The target is an apolipoprotein D and lipocalin family protein from Verrucomicrobiaceae.

Target sequence: MKHPPLRTVSHVDLQRYMGDWYVFANIPYSLEKDKVGTLDRYALRPDGKLDNIFLFRRKTLDAPLEQWKGTAWIHNTETNAEWRVQFIWPFRVPYLIIDLDKDYQWSVVGYPNRKLAWVLSRKPALDDATYQEILQRLKEQGYDPAKLQKVPQNIH

Starting binder: MAKLKLIVYSTDYIVEINGEEYPVNGDIYIYEMDDNLIIAFQYDDDDVFFIPFTDDTDIRIIKR

Folding the sequences together gives this model.
């Protein structure tokens, strides 16, 4: 059964959104399940595409730092809140910015089927009151918030 | 980086993951990534699986 369309934020200032985002919590792809200390790094290219570097460590925070390099496209230029992301050719997967801090300190990314989500933060931490508000808004859009798990991060 | 190893051009295949069957919409791709083999395929209108071959995951490609 299909969910109603996942609602994105009405507009994203792409320049403000660029840079590093720690993955504070997620409902991950299978390929992400064993990765910790994770963050996404975005850079806007002159041609309007985005470079996406995914940085991670395997299983433990003292493992070597590794990366995947990917590309993203802005699918809806009116909002800038709907991207397509590719790390593995030929698949371009949805990236929907469904909740965004007014000061761009945290972001929530969803996926249409509600089986994937990412809570992103400029810092490797996020205060619990804010996280609980995010979980409630996710629930209102058809997510099961109990499926989100915090990602181990280096807080120092 | 994902290194493509094999494309199975789907006409009559399904993928079984731990006993559950998934219809395949399009081709099946096998990559090497993070020292693992992974299987990738679209199984619904917009949904894509990326599944590593691990000791805990039984994956079969079955001709219908």
């Amino acid at each position: 059964m299909k969910h109603p369309p996942l609602r994105t934020v009405s507009h994203v200032d792409l320049q403000r959104y660029m840079g590093d985002w720690y993955v504070f919590a997620n409902i991950p792809y299978s390929l992400e399940k064993d990765k910790v200390g994770t963050l996404d790094r975005y850079a806007l290219r002159p041609d309007g595409k985005l470079d996406n570097i995914f940085l991670f460590r395997r299983k433990t925070l003292d493992a070597p730092l590794e990366q995947w390099k990917g590309t993203a496209w802005i699918h809806n230029t009116e909002t800038n809140a709907e991207w397509r992301v590719q790390f593995i050719w030929p698949f371009r997967v949805p990236y929907l910015i469904i909740d965004l801090d007014k000061d761009y300190q945290w972001s929530v990314v969803g996926y249409p089927n509600r089986k994937l989500a990412w809570v992103l933060s400029r810092k490797p931490a996020l205060d619990d009151a804010t996280y609980q508000e995010i979980l409630q808004r996710l629930k209102e859009q058809g997510y099961d918030p109990a499926k989100l798990q915090k990602v181990p991060q280096n807080i120092h | 980086m994902a290194k493509l190893k094999l494309i199975v051009y789907s006409t009559d295949y399904i993928v079984e993951i731990n006993g559950e069957e998934y219809p395949v919409n399009g081709d099946i791709y096998i990559y090497e990534m993070d020292d693992n083999l992974i299987i990738a395929f679209q199984y619904d209108d917009d949904d894509v699986f990326f599944i590593p071959f691990t000791d805990d995951t039984d994956i079969r490609i079955i001709k219908r």

All structures and outcomes below are computer predictions, and none has been confirmed by experiment.

## Mutant 1

Problem: What does Asp35→Tyr do in a loop of the starting binder?

Solution: The computed result is essentially neutral, so the start remains the running best. A salt bridge to target Arg58 gives way to packing against the same residue, which may compensate. Neighboring binder Asp34 loses hydrogen bonds to target Arg58 and Trp68.

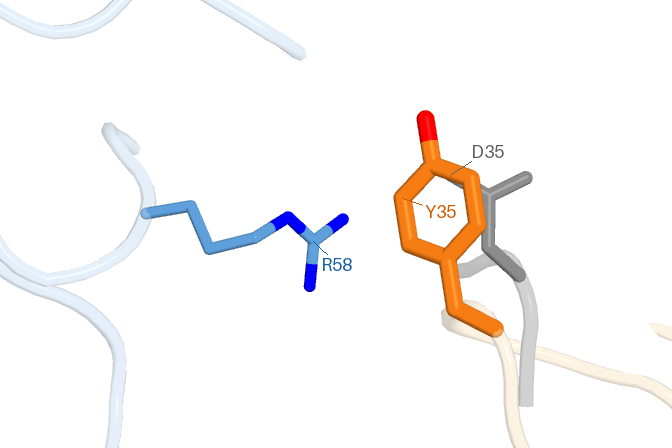
Asp35→Tyr beside target Arg58, with the old side chain gray, the new one orange and target residues blue. Throughout, dashed lines are the polar contacts of just the one model drawn; the text goes by what most predictions agree on, which may be fewer bonds.

## Mutant 2

Problem: How does Phe49→Ile, in the binder's sixth strand, fare?

Solution: It brings a predicted gain and becomes the running best. Neither side chain touches the target steadily, so contacts do not explain this. Isoleucine's preference for strands may help support the binding surface.

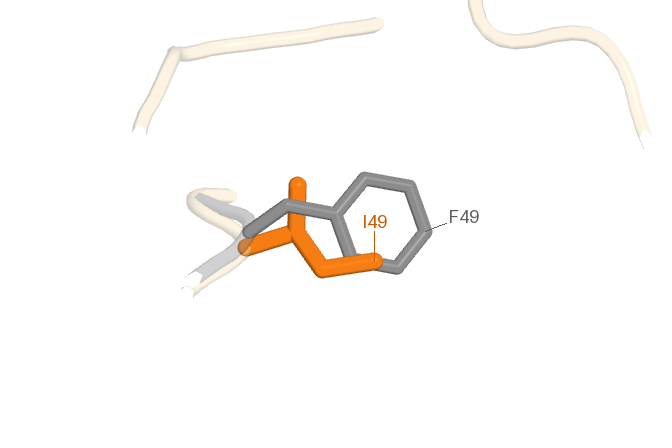
Phe49→Ile, with no target residue close enough to draw.

## Mutant 3

Problem: With Ile49 in place, what follows from Phe50→Leu next door?

Solution: A large predicted loss follows. The phenylalanine ring lies against target Tyr29, Leu31, Ile88, Phe91 and Val93, whereas leucine only grazes Tyr29, Ser30, Leu31 and Ile88. Although hydrophobic, it seems too small to span this patch.

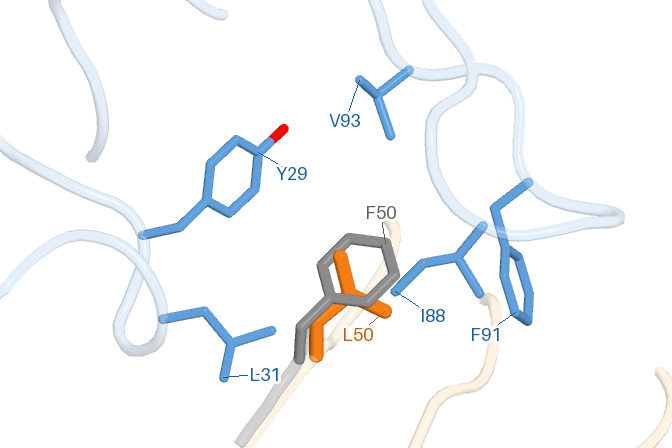
Phe50→Leu among target Tyr29, Leu31, Ile88, Phe91 and Val93.

## Mutant 4

Problem: What is the effect of Gln42→Phe in the binder's fifth strand?

Solution: The prediction hardly moves, and the swap is not kept. Glutamine brushes target Phe91 and phenylalanine packs against it, but the added contact apparently contributes little.

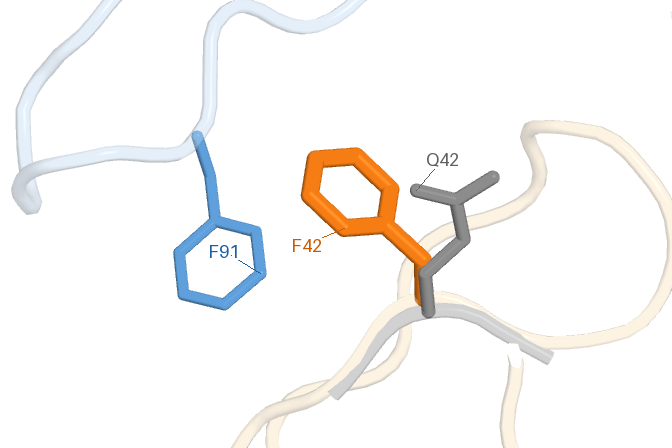
Gln42→Phe beside target Phe91.

## Mutant 5

Problem: How does the design respond to Phe41→Asn in the same strand?

Solution: The swap is computed to be strongly unfavorable, and the mutant cannot be placed reliably on the target. Phe41 makes only glancing contact with target Phe91, so its main role may be in the binder's own fold, where a small polar residue would substitute poorly.

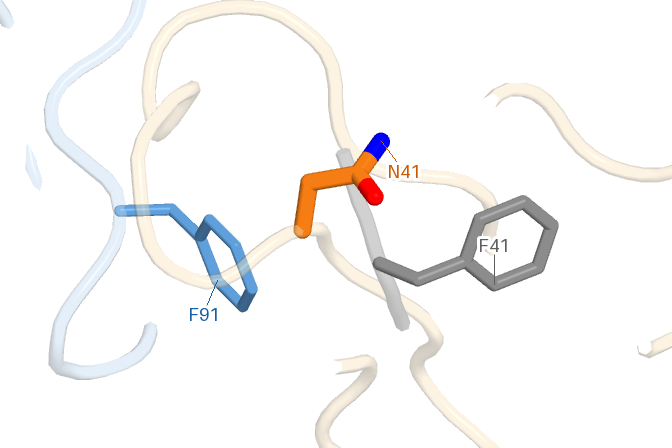
Phe41→Asn near target Phe91, with the mutant laid onto the earlier design's pose.

## Mutant 6

Problem: What happens with Met33→Tyr in the binder's fourth strand?

Solution: The result is a predicted loss. Methionine packs against target Trp68 and Ile88. Tyrosine keeps Trp68 and hydrogen-bonds to it and Arg58, but gives up Ile88. Binder Asp34 also loses its salt bridge to target Lys35 and its hydrogen bond to Trp68, so the ring may cost more than its new bonds return.

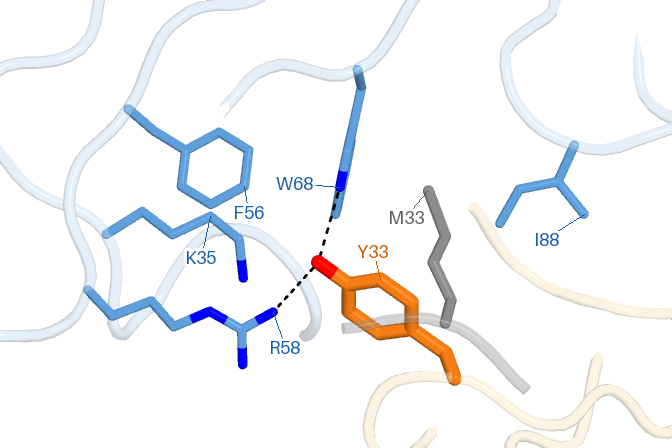
Met33→Tyr with target Lys35, Phe56, Arg58, Trp68 and Ile88.

## Mutant 7

Problem: How does Asp34→Tyr, in the adjoining binder loop, compare with the running best?

Solution: It is computed to be unfavorable. Aspartate forms salt bridges with target Lys35 and Arg58, despite the like charge of nearby Glu66. Tyrosine packs against Phe56 and Arg58 and hydrogen-bonds to Glu66 and Trp68, while binder Met33 slips off target Ile88. The lost charge pairing probably outweighs the new contacts.

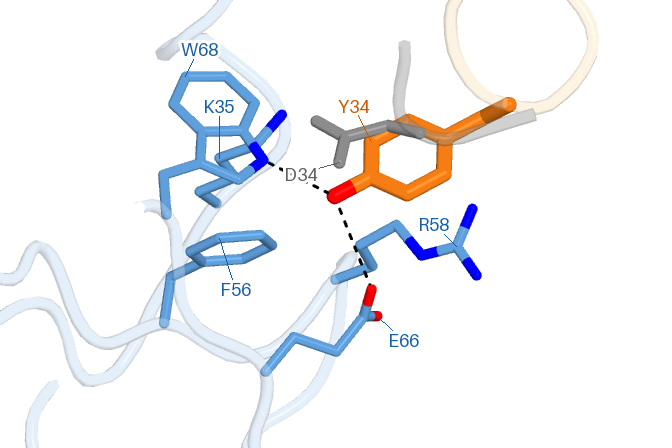
Asp34→Tyr with target Lys35, Phe56, Arg58, Glu66 and Trp68.

## Mutant 8

Problem: Back in the binder's fifth strand, what does Phe41→Leu do?

Solution: It gives a predicted loss, though a milder one than asparagine. Both phenylalanine and leucine merely skim target Phe91, so contacts offer no explanation. The pattern would fit a structural role that needs a large hydrophobic side chain.

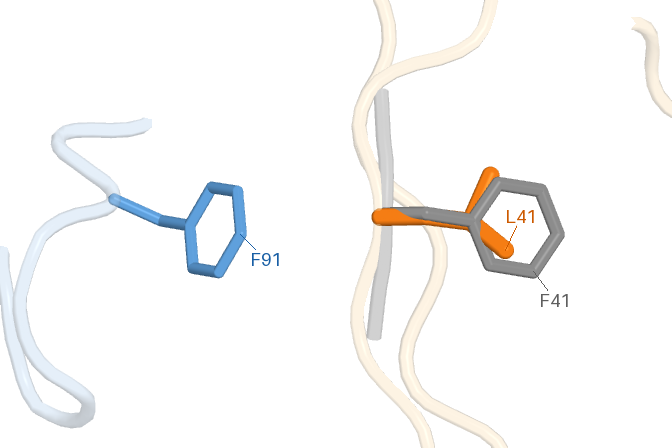
Phe41→Leu near target Phe91.

## Mutant 9

Problem: What comes of Pro52→Gln in the binder's sixth strand?

Solution: A predicted loss comes of it. Proline rests against target Leu31, and the mutant trades this for a backbone hydrogen bond to Ser30. Proline's nonpolar ring, and perhaps its rigidity, seems to suit this helical part of the target better.

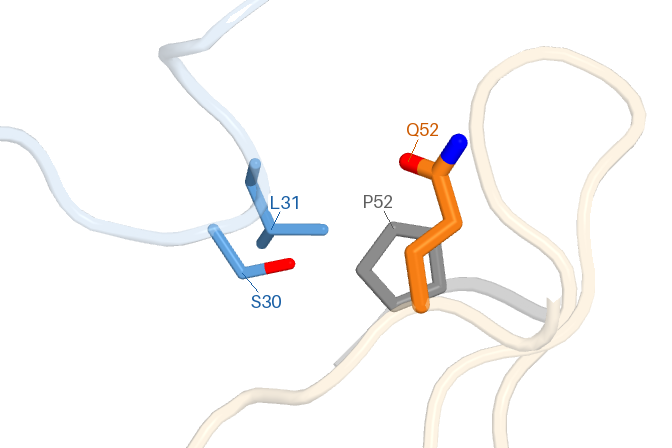
Pro52→Gln beside target Ser30 and Leu31.

## Mutant 10

Problem: How does Leu4→Phe fare in the binder's first strand?

Solution: The swap is computed to be unfavorable. Leucine lightly touches target Trp89, and phenylalanine makes no lasting target contact. So faint a contact explains little, and the larger ring may instead disturb the binder's own packing.

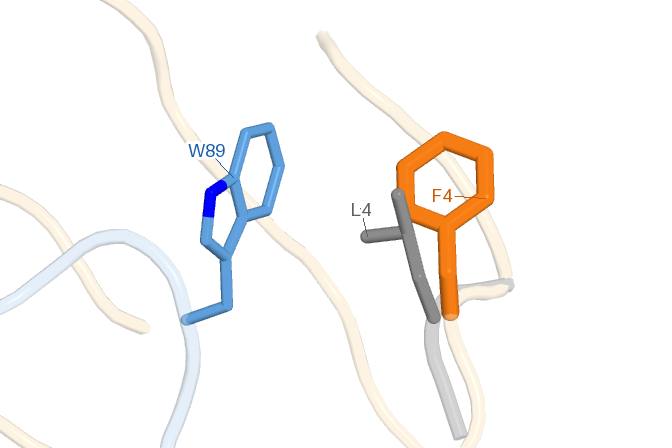
Leu4→Phe near target Trp89.

## Mutant 11

Problem: What is the outcome of Ile38→Phe in the binder's fifth strand?

Solution: The predicted loss is large. Isoleucine packs against target Leu31, and phenylalanine reaches Ile88 as well. However, binder Phe50 loses target Val93 and binder Asp34 loses its hydrogen bond to target Trp68, suggesting that the extra bulk pushes other residues out of place.

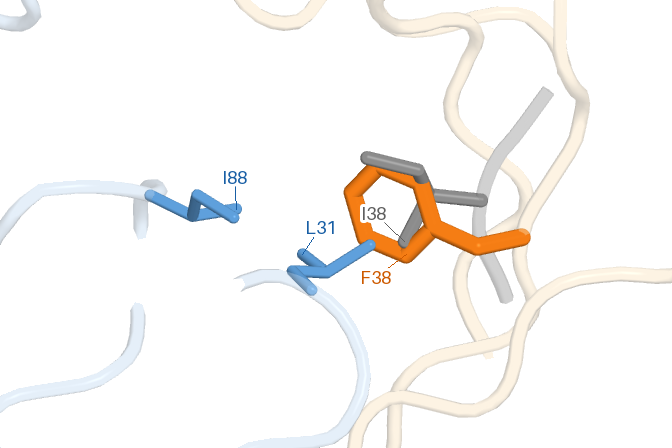
Ile38→Phe with target Leu31 and Ile88.

## Mutant 12

Problem: What does Asp47→Leu do in the binder's sixth strand?

Solution: It is computed to be unfavorable. Aspartate both touches and hydrogen-bonds to target Asn113. Leucine spreads across Tyr111, Pro112 and Asn113, but its side chain cannot form that bond. Binder Tyr43 bonds to Asn113 instead, apparently without making up the difference.

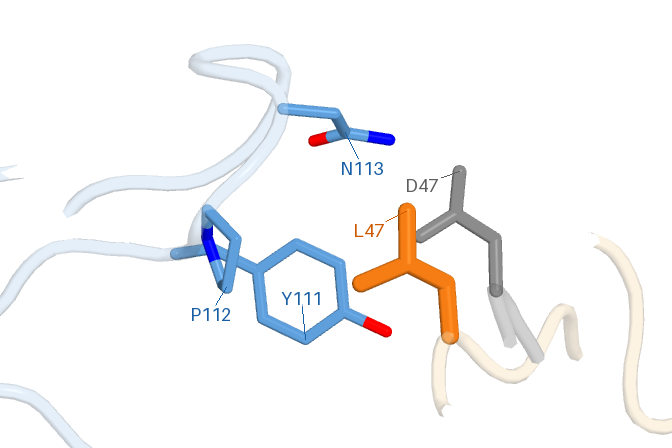
Asp47→Leu with target Tyr111, Pro112 and Asn113.

## Mutant 13

Problem: What follows from Glu16→Lys, a charge reversal in the binder's second strand?

Solution: No appreciable change is predicted, and the running best stands. Neither residue makes steady contact with the target, which probably explains why the charge matters little.

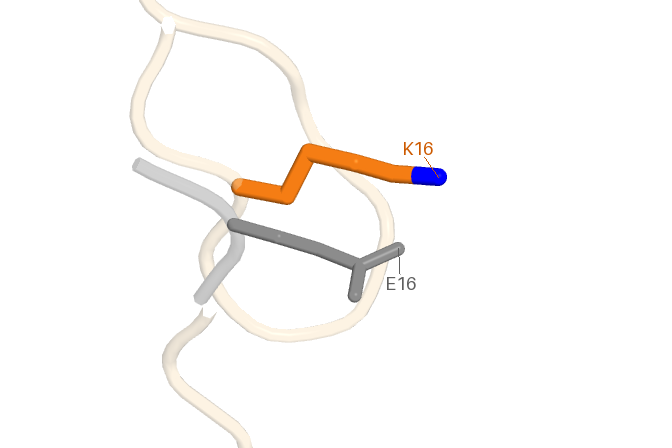
Glu16→Lys, with no target residue close enough to draw.

## Mutant 14

Problem: Returning to the binder's fifth strand, how does Ile38→Ser fare?

Solution: It brings a predicted loss, smaller than with phenylalanine. Serine scarcely reaches target Leu31, against which isoleucine packs. Together, the two mutants suggest that this position needs a medium-sized hydrophobic side chain.

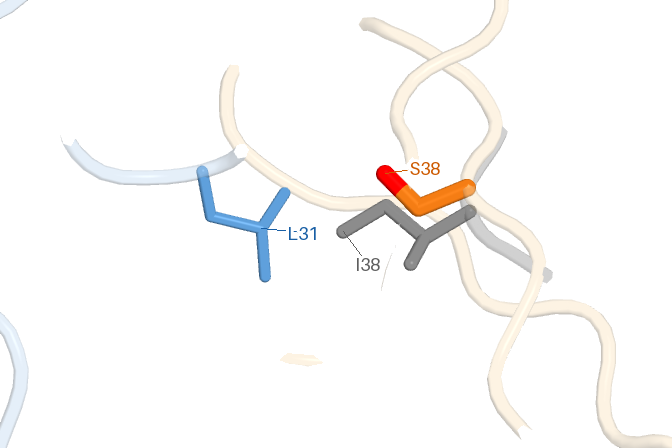
Ile38→Ser beside target Leu31.

## Mutant 15

Problem: What happens with Asp47→Arg in the binder's sixth strand?

Solution: This swap is computed to be highly unfavorable. Arginine still touches target Asn113 but, like leucine, lacks aspartate's hydrogen bond to it. The steeper loss may reflect its length or positive charge, though the contacts do not settle this.

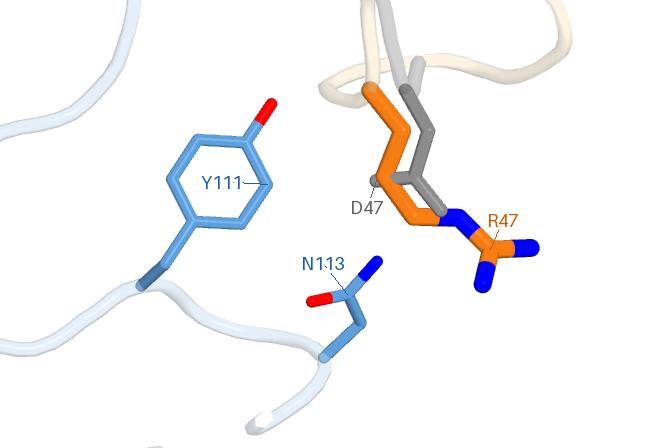
Asp47→Arg with target Tyr111 and Asn113.

## Mutant 16

Problem: One position along, what is the effect of Val48→Tyr?

Solution: The effect is a predicted loss. Valine packs against target Phe91, and tyrosine keeps that contact while adding Val93. The contacts leave the loss unexplained, but a compact, branched residue may fit this strand better.

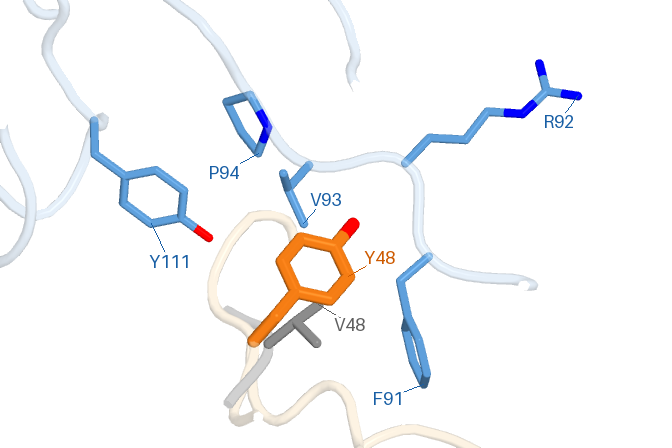
Val48→Tyr with target Phe91, Arg92, Val93, Pro94 and Tyr111.

## Mutant 17

Problem: What does Met1→Gln do at the binder's N-terminus?

Solution: It is computed to be favorable and becomes the running best. Glutamine keeps methionine's packing against target Trp68 and Lys69 and adds hydrogen bonds to the backbone of Lys69 and Phe87. A similar reach with a polar amide tip likely accounts for the gain.

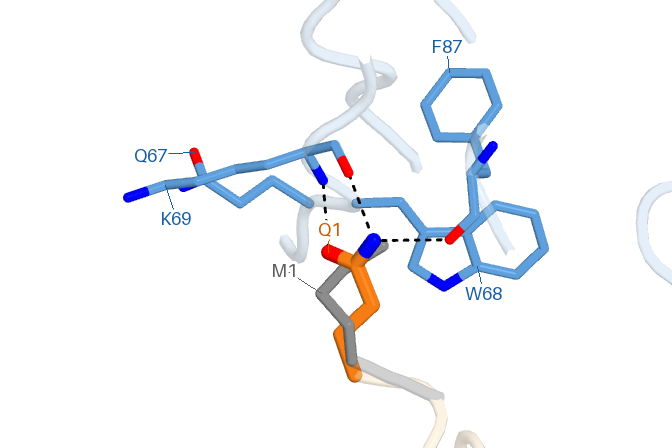
Met1→Gln with target Gln67, Trp68, Lys69 and Phe87.

## What the predictions favor

The best design overall carries Phe49→Ile and Met1→Gln, a predicted gain over the start, and its interface is modelled with confidence.

Final binder: QAKLKLIVYSTDYIVEINGEEYPVNGDIYIYEMDDNLIIAFQYDDDDVIFIPFTDDTDIRIIKR

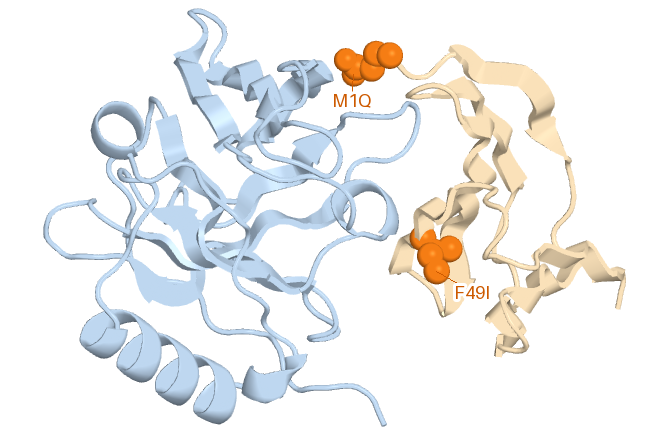
The final complex, with the target pale blue, the binder pale orange and side chains that differ from the start as orange spheres.

The predictions favor closely fitted hydrophobic cover for target Leu31, Ile88, Phe91 and Val93. On the binder, this means an aromatic ring at 50, medium-sized isoleucine at 38, compact valine at 48, proline at 52 and flexible methionine at 33, which bridges target Trp68 and Ile88. Binder Tyr29 and Tyr31 also lie against the target loop from Ile88 to Phe91, though neither was varied.

Around this patch, the predictions favor specific polar partners. Binder Asp34 pairs with target Lys35 and Arg58, binder Asp47 bonds to target Asn113, and binder Gln1 reaches the target backbone. With little or no target contact, Phe41, Leu4 and Ile49 are still preferred, possibly for the binder's fold. Positions 16, 35 and 42 tolerate the swaps tried.

The changes to avoid are shrinking Phe50, Phe41 or Ile38, replacing Asp34 or Asp47, and putting aromatic rings at 4, 33, 38 or 48. On this target, touching more residues does not by itself bring a predicted gain.